Substitutions in a minibinder against ribosomal protein bS20

The target is small ribosomal subunit protein bS20 from unclassified Candidatus Omnitrophota.

Target sequence: MPIKHAALKQIRKDRKRQERNQAVRSELKTLTKGLRALLSAQKLEEAKMLLQQLAKQYDHAVSKGIIHRNTASRHKSRLMRRLHQAATRSP

Starting binder sequence: GKEKAERILEKSEKLLEKYAEKEKGSLLSWVISDAQEPIEKYKAGELDPEEALRELIEDMAFMVFIFGPSPVYDEFVKILNQ

A model of the two together, with the target as the first chain:
Amino acid sequence: MPIKHAALKQIRKDRKRQERNQAVRSELKTLTKGLRALLSAQKLEEAKMLLQQLAKQYDHAVSKGIIHRNTASRHKSRLMRRLHQAATRSP
Amino acid sequence: GKEKAERILEKSEKLLEKYAEKEKGSLLSWVISDAQEPIEKYKAGELDPEEALRELIEDMAFMVFIFGPSPVYDEFVKILNQ
Repeated sequence: MPIKHAALKQIRKDRKRQERNQAVRSELKTLTKGLRALLSAQKLEEAKMLLQQLAKQYDHAVSKGIIHRNTASRHKSRLMRRLHQAATRSP
Repeated sequence: GKEKAERILEKSEKLLEKYAEKEKGSLLSWVISDAQEPIEKYKAGELDPEEALRELIEDMAFMVFIFGPSPVYDEFVKILNQ
């Protein structure tokens, strides 16, 4: 049955999209948690490297249509500011 | 309108201050702090109230995207519906 086959194909596509979205959410959360820990420990060079990875993950989420470009831009800017503030507070 | 946006921003400021203290030390506190920024820009005259409300709504939606449903979001929706 063509309709039954097409419906099964669409269900598989929807499940894959949901799994990808969850993976992106998890990765953004994990990287942000890691960045906060590195900044709290004043491990600023490691924090810079992690922030670059986090920024790429935001760009990935935008390209997949998972989050809006303006939202990603604002949050990347805020994370950069947190890094800068941590660096200027270092003795 | 403009007046409704101003009222929502003022109520949301109090809401976010409450939850910033309650969630102090958690990762959620970073997202709450980020959501306070549109309100601060509105008060500084850097955003008009409708632009600030749009950014606030986007930041609250991002919070739900990352953390799922939360009491701070539920209270924010109540403010929007007033």

All structures and binding effects described here are computed predictions that only experiments could confirm.

The first variant carries E55Q, in binder helix 3, and is expected to leave affinity essentially unchanged. Gln55 rests against target Arg74 just as the glutamate does, suggesting that the negative charge contributes little here. The starting design remains the current lead.

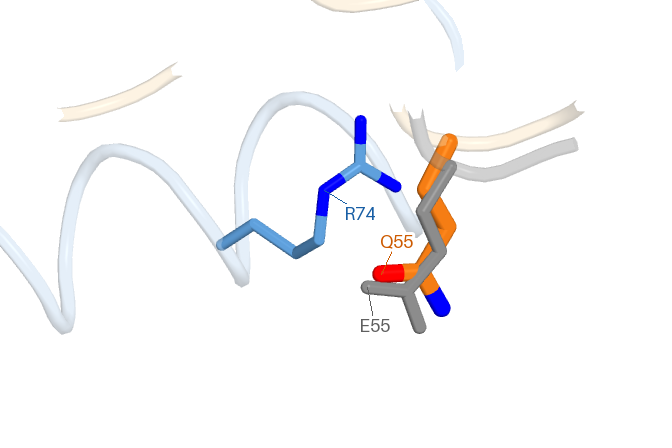
E55Q beside target Arg74, with the old side chain in gray, the new one in orange and target residues in blue. Dashes in these pictures mark polar contacts in a single prediction; the text counts only contacts that most of the models share.

E58N, also in helix 3, is expected to reduce affinity and is set aside. Binder Glu58 forms a salt bridge with target Arg74, whereas the shorter, neutral asparagine only grazes Arg74 and Thr71. The likely cost is a charge pair lost with nothing to replace it.

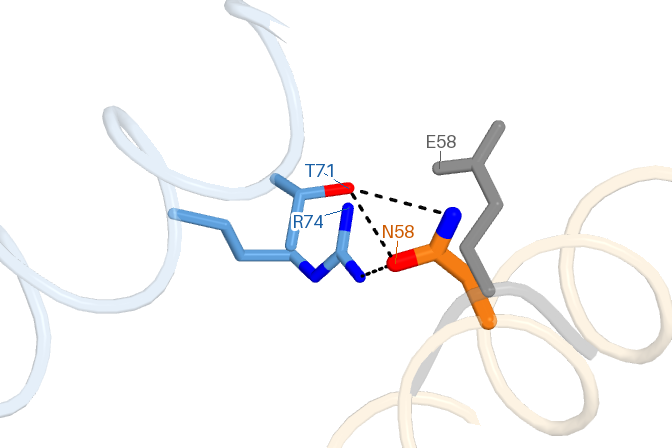
E58N with target Thr71 and Arg74.

Further along helix 3, F62M is expected to enhance affinity. The phenylalanine lies against target Tyr58, Thr71 and His75; the methionine keeps His75 and reaches Ile67, while binder Glu58 gains a hydrogen bond to target Thr71. A flexible hydrophobic chain may fit this surface better than a rigid ring. This variant becomes the current lead.

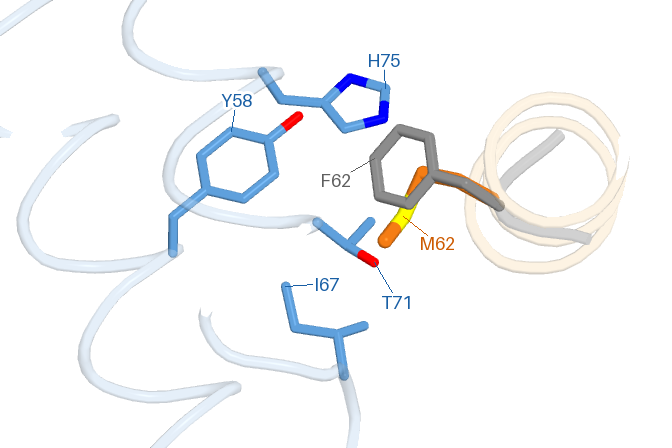
F62M among target Tyr58, Ile67, Thr71 and His75.

Pairing L27K, in the loop before helix 2, with D34Y, within that helix, is expected to reduce affinity sharply. In the current lead, Leu27 contacts target Lys33 and Arg36. Binder Asp34 forms a salt bridge with target Arg82 and meets Arg78 through packing and a backbone hydrogen bond. The variant has no reliably predicted binding position, and the loss cannot be assigned to either substitution.

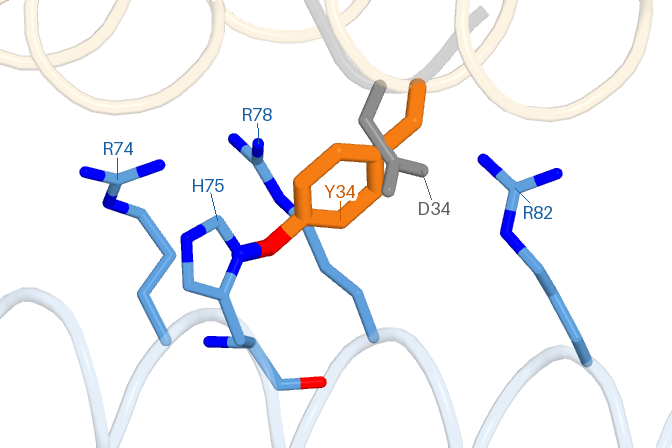
D34Y with target Arg74, His75, Arg78 and Arg82.

A large reduction in affinity is also expected from D34P. The binder cannot be placed on the target with confidence. Proline removes the charge that pairs with target Arg82 and lacks the backbone amide hydrogen that helices rely on, so it may disturb both the interface and helix 2.

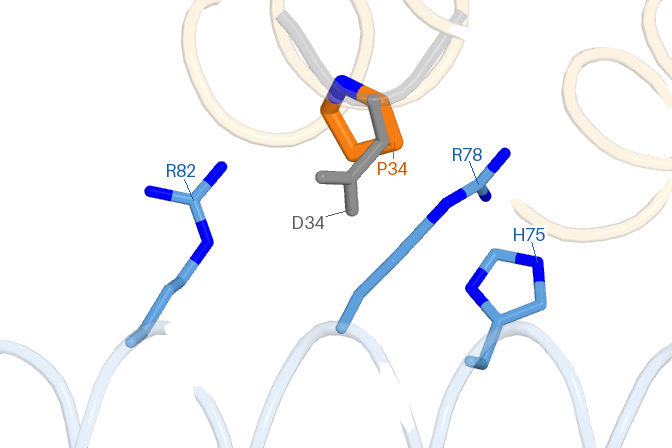
D34P laid onto the earlier design's pose, with target His75, Arg78 and Arg82.

E55I, in helix 3, is expected to enhance affinity. Isoleucine keeps the contact with target Arg74, although binder Asp59 loses a hydrogen bond to target His75. Since glutamine makes little difference here, the gain probably reflects hydrophobic contact with the arginine's carbon chain more than removal of charge. E55I joins F62M in the current lead.

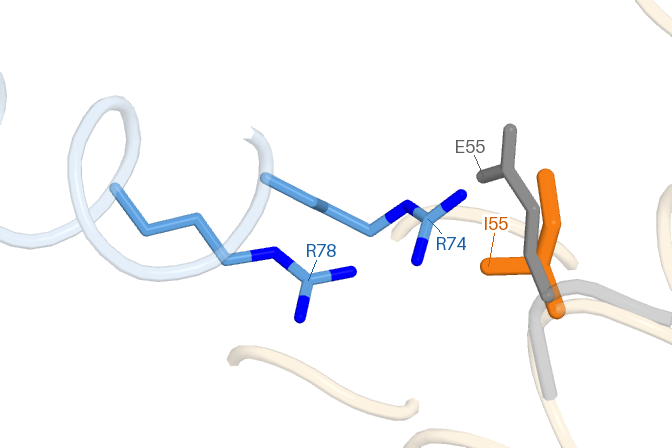
E55I beside target Arg74 and Arg78.

Together, P38W in helix 2 and E58N in helix 3 are expected to reduce affinity greatly. Binder Pro38 only brushes target Arg78, while binder Glu58 has a hydrogen bond to target Thr71 and a salt bridge to Arg74. No dependable complex emerges for the variant. Losing that charge pair may contribute, as may the bulk of tryptophan, but their shares are unknown.

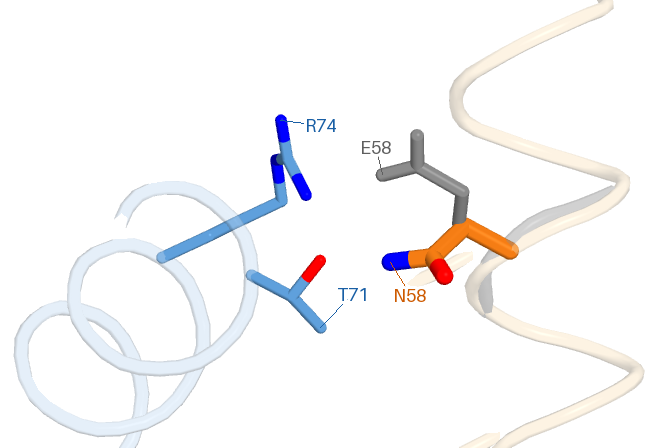
E58N superimposed on the earlier design's pose, with target Thr71 and Arg74.

The next variant combines I55Q and F65L, both in helix 3, and is expected to reduce affinity substantially. Binder Gln55 stays against target Arg74 and adds a backbone hydrogen bond to it. Binder Phe65 lies on target Arg25 and Ile66, while leucine trades Arg25 for Leu28. Elsewhere, binder Asp59 regains its bond to target His75, and binder Met62 reaches target Tyr58. These additions apparently cannot offset giving up the isoleucine and the aromatic ring together.

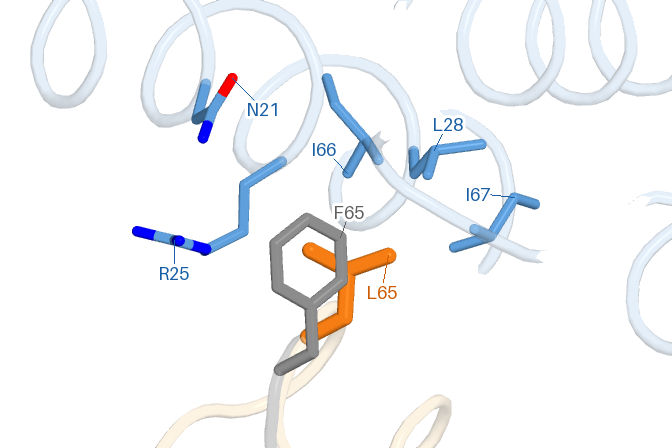
F65L among target Asn21, Arg25, Leu28, Ile66 and Ile67.

With D34L, in helix 2, expected affinity falls steeply. The prediction does not settle on a trustworthy complex. Leucine resembles aspartate in branching and is comfortable in a helix, which points to the missing carboxylate near target Arg78 and Arg82 as the likely problem.

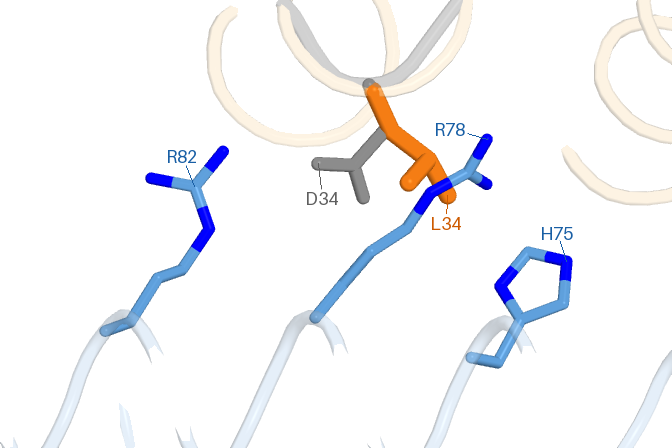
D34L overlaid on the earlier design's pose, with target His75, Arg78 and Arg82.

F65N, in helix 3, is expected to reduce affinity by a wide margin. The small polar asparagine loses contact with target Ile66 and scarcely reaches Arg25. Binder Asp59 and Met62 again pick up target His75 and Tyr58, respectively, but this seems a poor exchange for the ring's broad nonpolar surface.

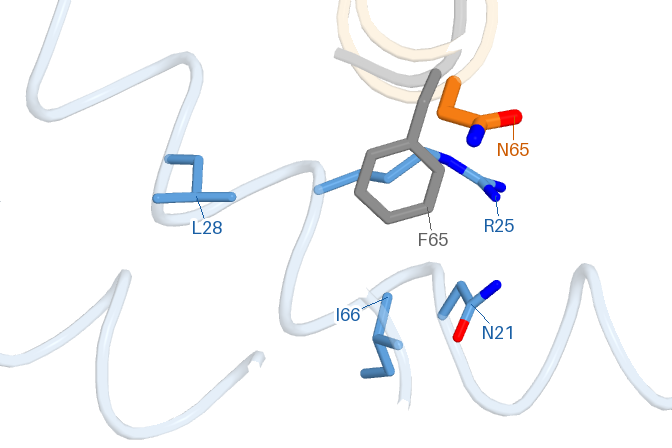
F65N with target Asn21, Arg25, Leu28 and Ile66.

Back in helix 2, D34Q is expected to reduce affinity strongly. Glutamine still leans on target Arg78 and hydrogen-bonds to His75, but the Arg82 salt bridge and the backbone bond to Arg78 disappear. Binder Ser33 gains a hydrogen bond to target Arg82 and binder Glu37 settles against target Arg78, while binder Trp30 loses target Leu35 and Leu39. The aspartate may therefore both supply a charge pair and help keep the tryptophan seated.

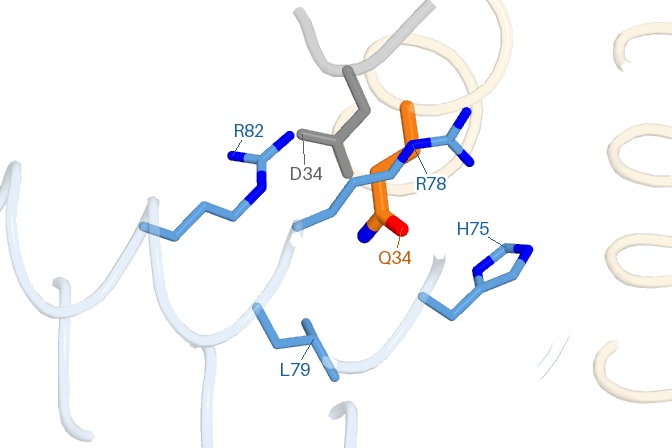
D34Q with target His75, Arg78, Leu79 and Arg82.

Combining S29D in helix 2 with E58N in helix 3 is expected to enhance affinity. Where binder Ser29 hardly meets target Arg36, aspartate forms a salt bridge, though binder Leu27 loses its contact with that arginine. Binder Asn58 gives up the salt bridge to target Arg74, but now hydrogen-bonds to Arg74 and Thr71 and sits against the latter. The earlier result for E58N alone makes Asp29 a plausible source of the gain, but positions 55 and 62 have since changed, so neither substitution is isolated. Both enter the current lead.

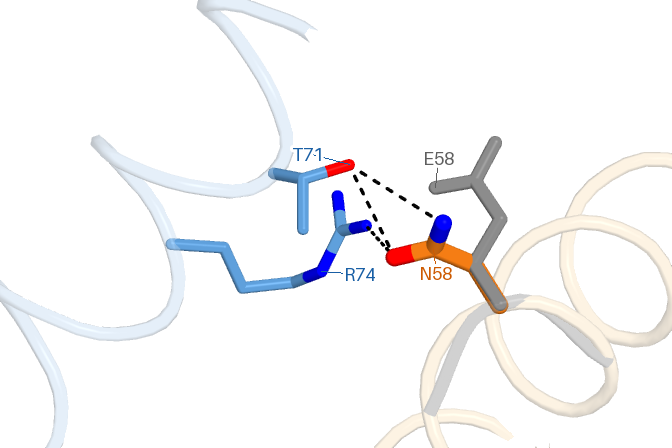
E58N, from the variant with S29D, beside target Thr71 and Arg74.

No appreciable change in affinity is expected from the loop substitution S26T. Serine and threonine both make a backbone hydrogen bond with target Arg36, so the extra methyl group appears to add nothing. The current lead keeps Ser26.

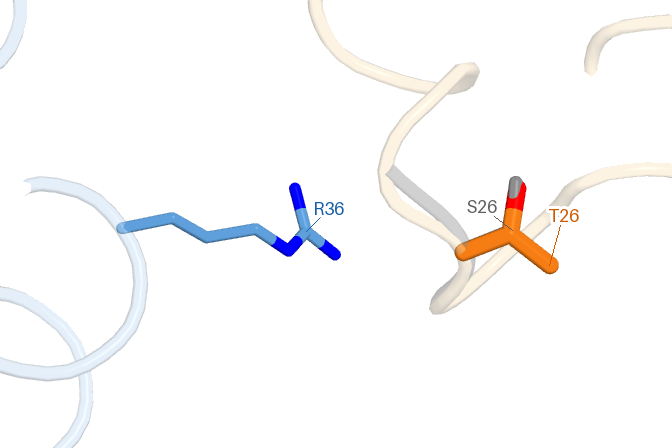
S26T beside target Arg36.

D29S and M62F, which restore starting residues in helices 2 and 3, are expected to reduce affinity greatly. The salt bridge to target Arg36 vanishes. Binder Phe62 touches target Tyr58 as well as the methionine's partners Ile67, Thr71 and His75, yet binder Asn58 no longer packs against target Thr71, nor binder Phe67 against target Thr32. The ring may displace its neighbours, although its effect cannot be separated from that of the lost charge.

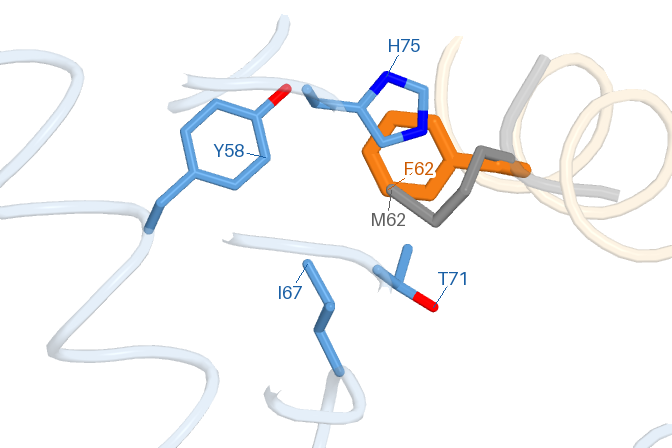
M62F among target Tyr58, Ile67, Thr71 and His75.

For E37Y in helix 2 with I66V in helix 3, a large reduction in affinity is expected. Binder Glu37 forms salt bridges with target Arg78 and Arg81, and binder Ile66 rests on target Leu28 and Lys29. Tyrosine removes the charge and valine shortens the hydrophobic side chain. Either could matter, but the variant's placement is too uncertain to show which.

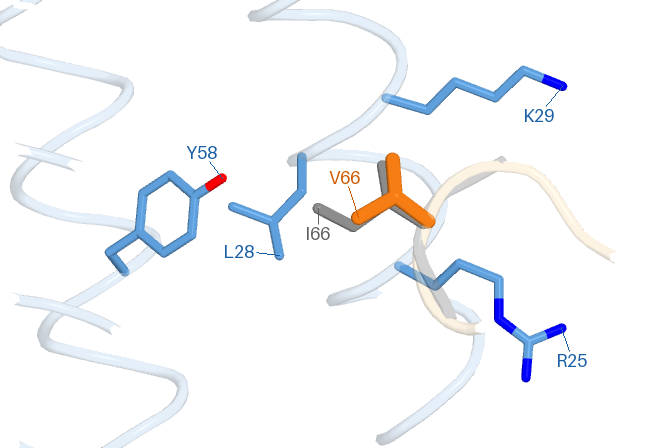
I66V laid onto the earlier design's pose, with target Arg25, Leu28, Lys29 and Tyr58.

L27A in the loop and S33V in helix 2 together leave expected affinity about level. Alanine gives up most of the leucine's contact with target Lys33, and valine, like serine, only skims target Arg82. Both positions seem peripheral, unless their effects cancel. Neither substitution is carried forward.

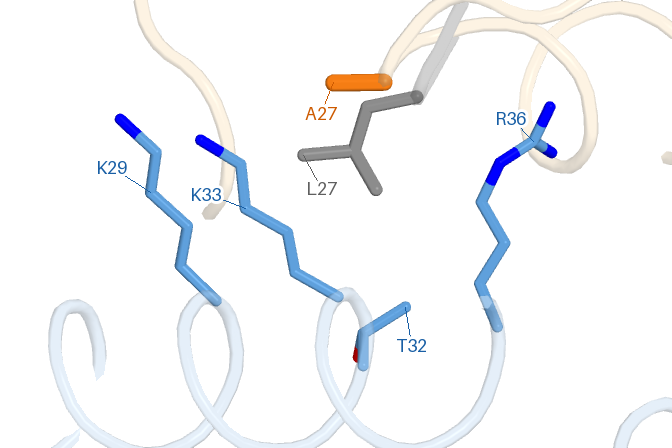
L27A with target Lys29, Thr32, Lys33 and Arg36.

F65E, in helix 3, is expected to reduce affinity severely. No convincing bound arrangement is predicted. Glutamate could in principle pair with target Arg25, but the phenylalanine's contacts with target Arg25 and Ile66 suggest that this patch favors nonpolar surface over a complementary charge.

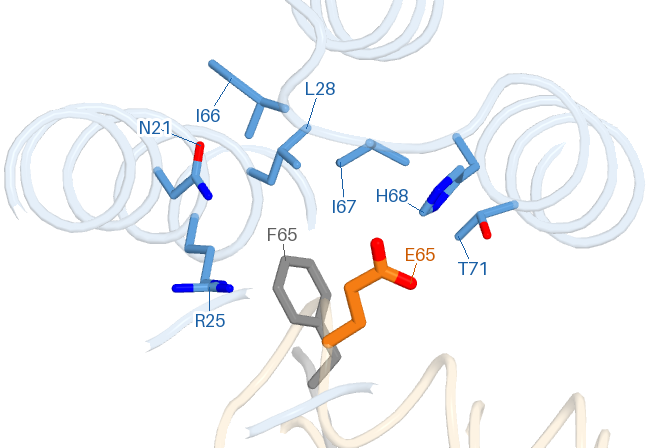
F65E with nearby target residues, including Arg25, Leu28, Ile66 and Ile67.

At the same position, F65D is expected to reduce affinity sharply too. The binding geometry is again unresolved. Aspartate offers even less nonpolar surface than glutamate, and burying its charge beside target Ile66 would probably be costly.

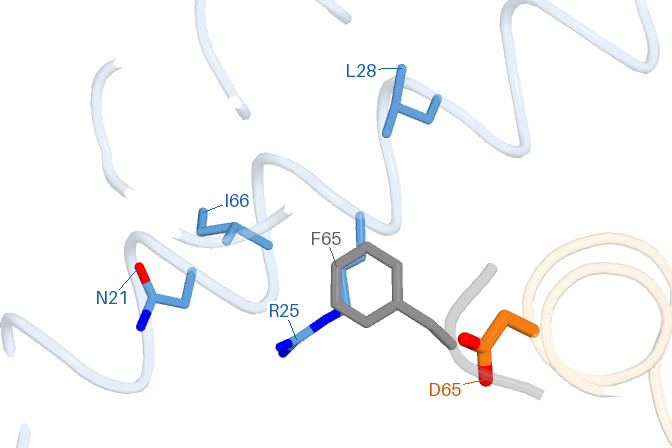
F65D with target Asn21, Arg25, Leu28 and Ile66.

D59W, in helix 3, brings a large drop in expected affinity. Binder Asp59 forms salt bridges with target Arg74 and Arg78, which tryptophan cannot do. The bulky ring may also crowd those arginines, though there is no reliable complex in which to check. The current lead stands.

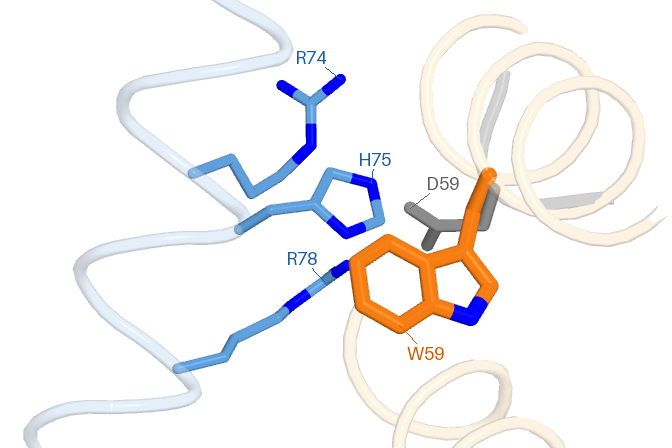
D59W superimposed on the earlier design's pose, with target Arg74, His75 and Arg78.

The best design overall carries S29D, E55I, E58N and F62M. Its interface is predicted with confidence, and the substitutions together are expected to enhance affinity greatly over the starting binder.

Final binder sequence: GKEKAERILEKSEKLLEKYAEKEKGSLLDWVISDAQEPIEKYKAGELDPEEALRILINDMAMMVFIFGPSPVYDEFVKILNQ

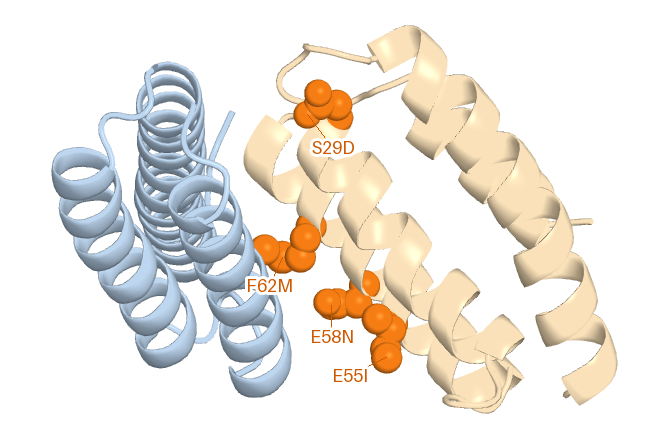
The final complex, with the target in pale blue, the binder in pale orange and side chains that differ from the start as orange spheres.

The predictions favor a binder that meets this target's arginines with well-placed acidic side chains: Asp29 for target Arg36, Asp34 for Arg82, Glu37 for Arg78 and Arg81, and Asp59 for Arg74 and Arg78. The evidence is strongest for binder Asp34, where polar, hydrophobic and proline replacements each fare far worse. Not every position near an arginine needs an acid, however. Beside target Arg74, the binder does better with isoleucine at 55, and a hydrogen-bonding asparagine at 58 is accommodated alongside the other retained substitutions, though unfavorable alone.

They also favor hydrophobic contact around these charge pairs. Binder Trp30 covers the patch around target Leu35, Leu39 and Leu79, flexible Met62 fits against target Ile67, Thr71 and His75, and aromatic Phe65 spans target Arg25 and Ile66. Binder Ile66 and Phe67 extend this surface over target Leu28, Lys29 and Thr32. Binder positions 26, 27 and 33 appear to tolerate modest changes. The changes to avoid are removing the carboxylate at 34, putting a bulky neutral residue at 59, and replacing the ring at 65 with a polar or acidic side chain.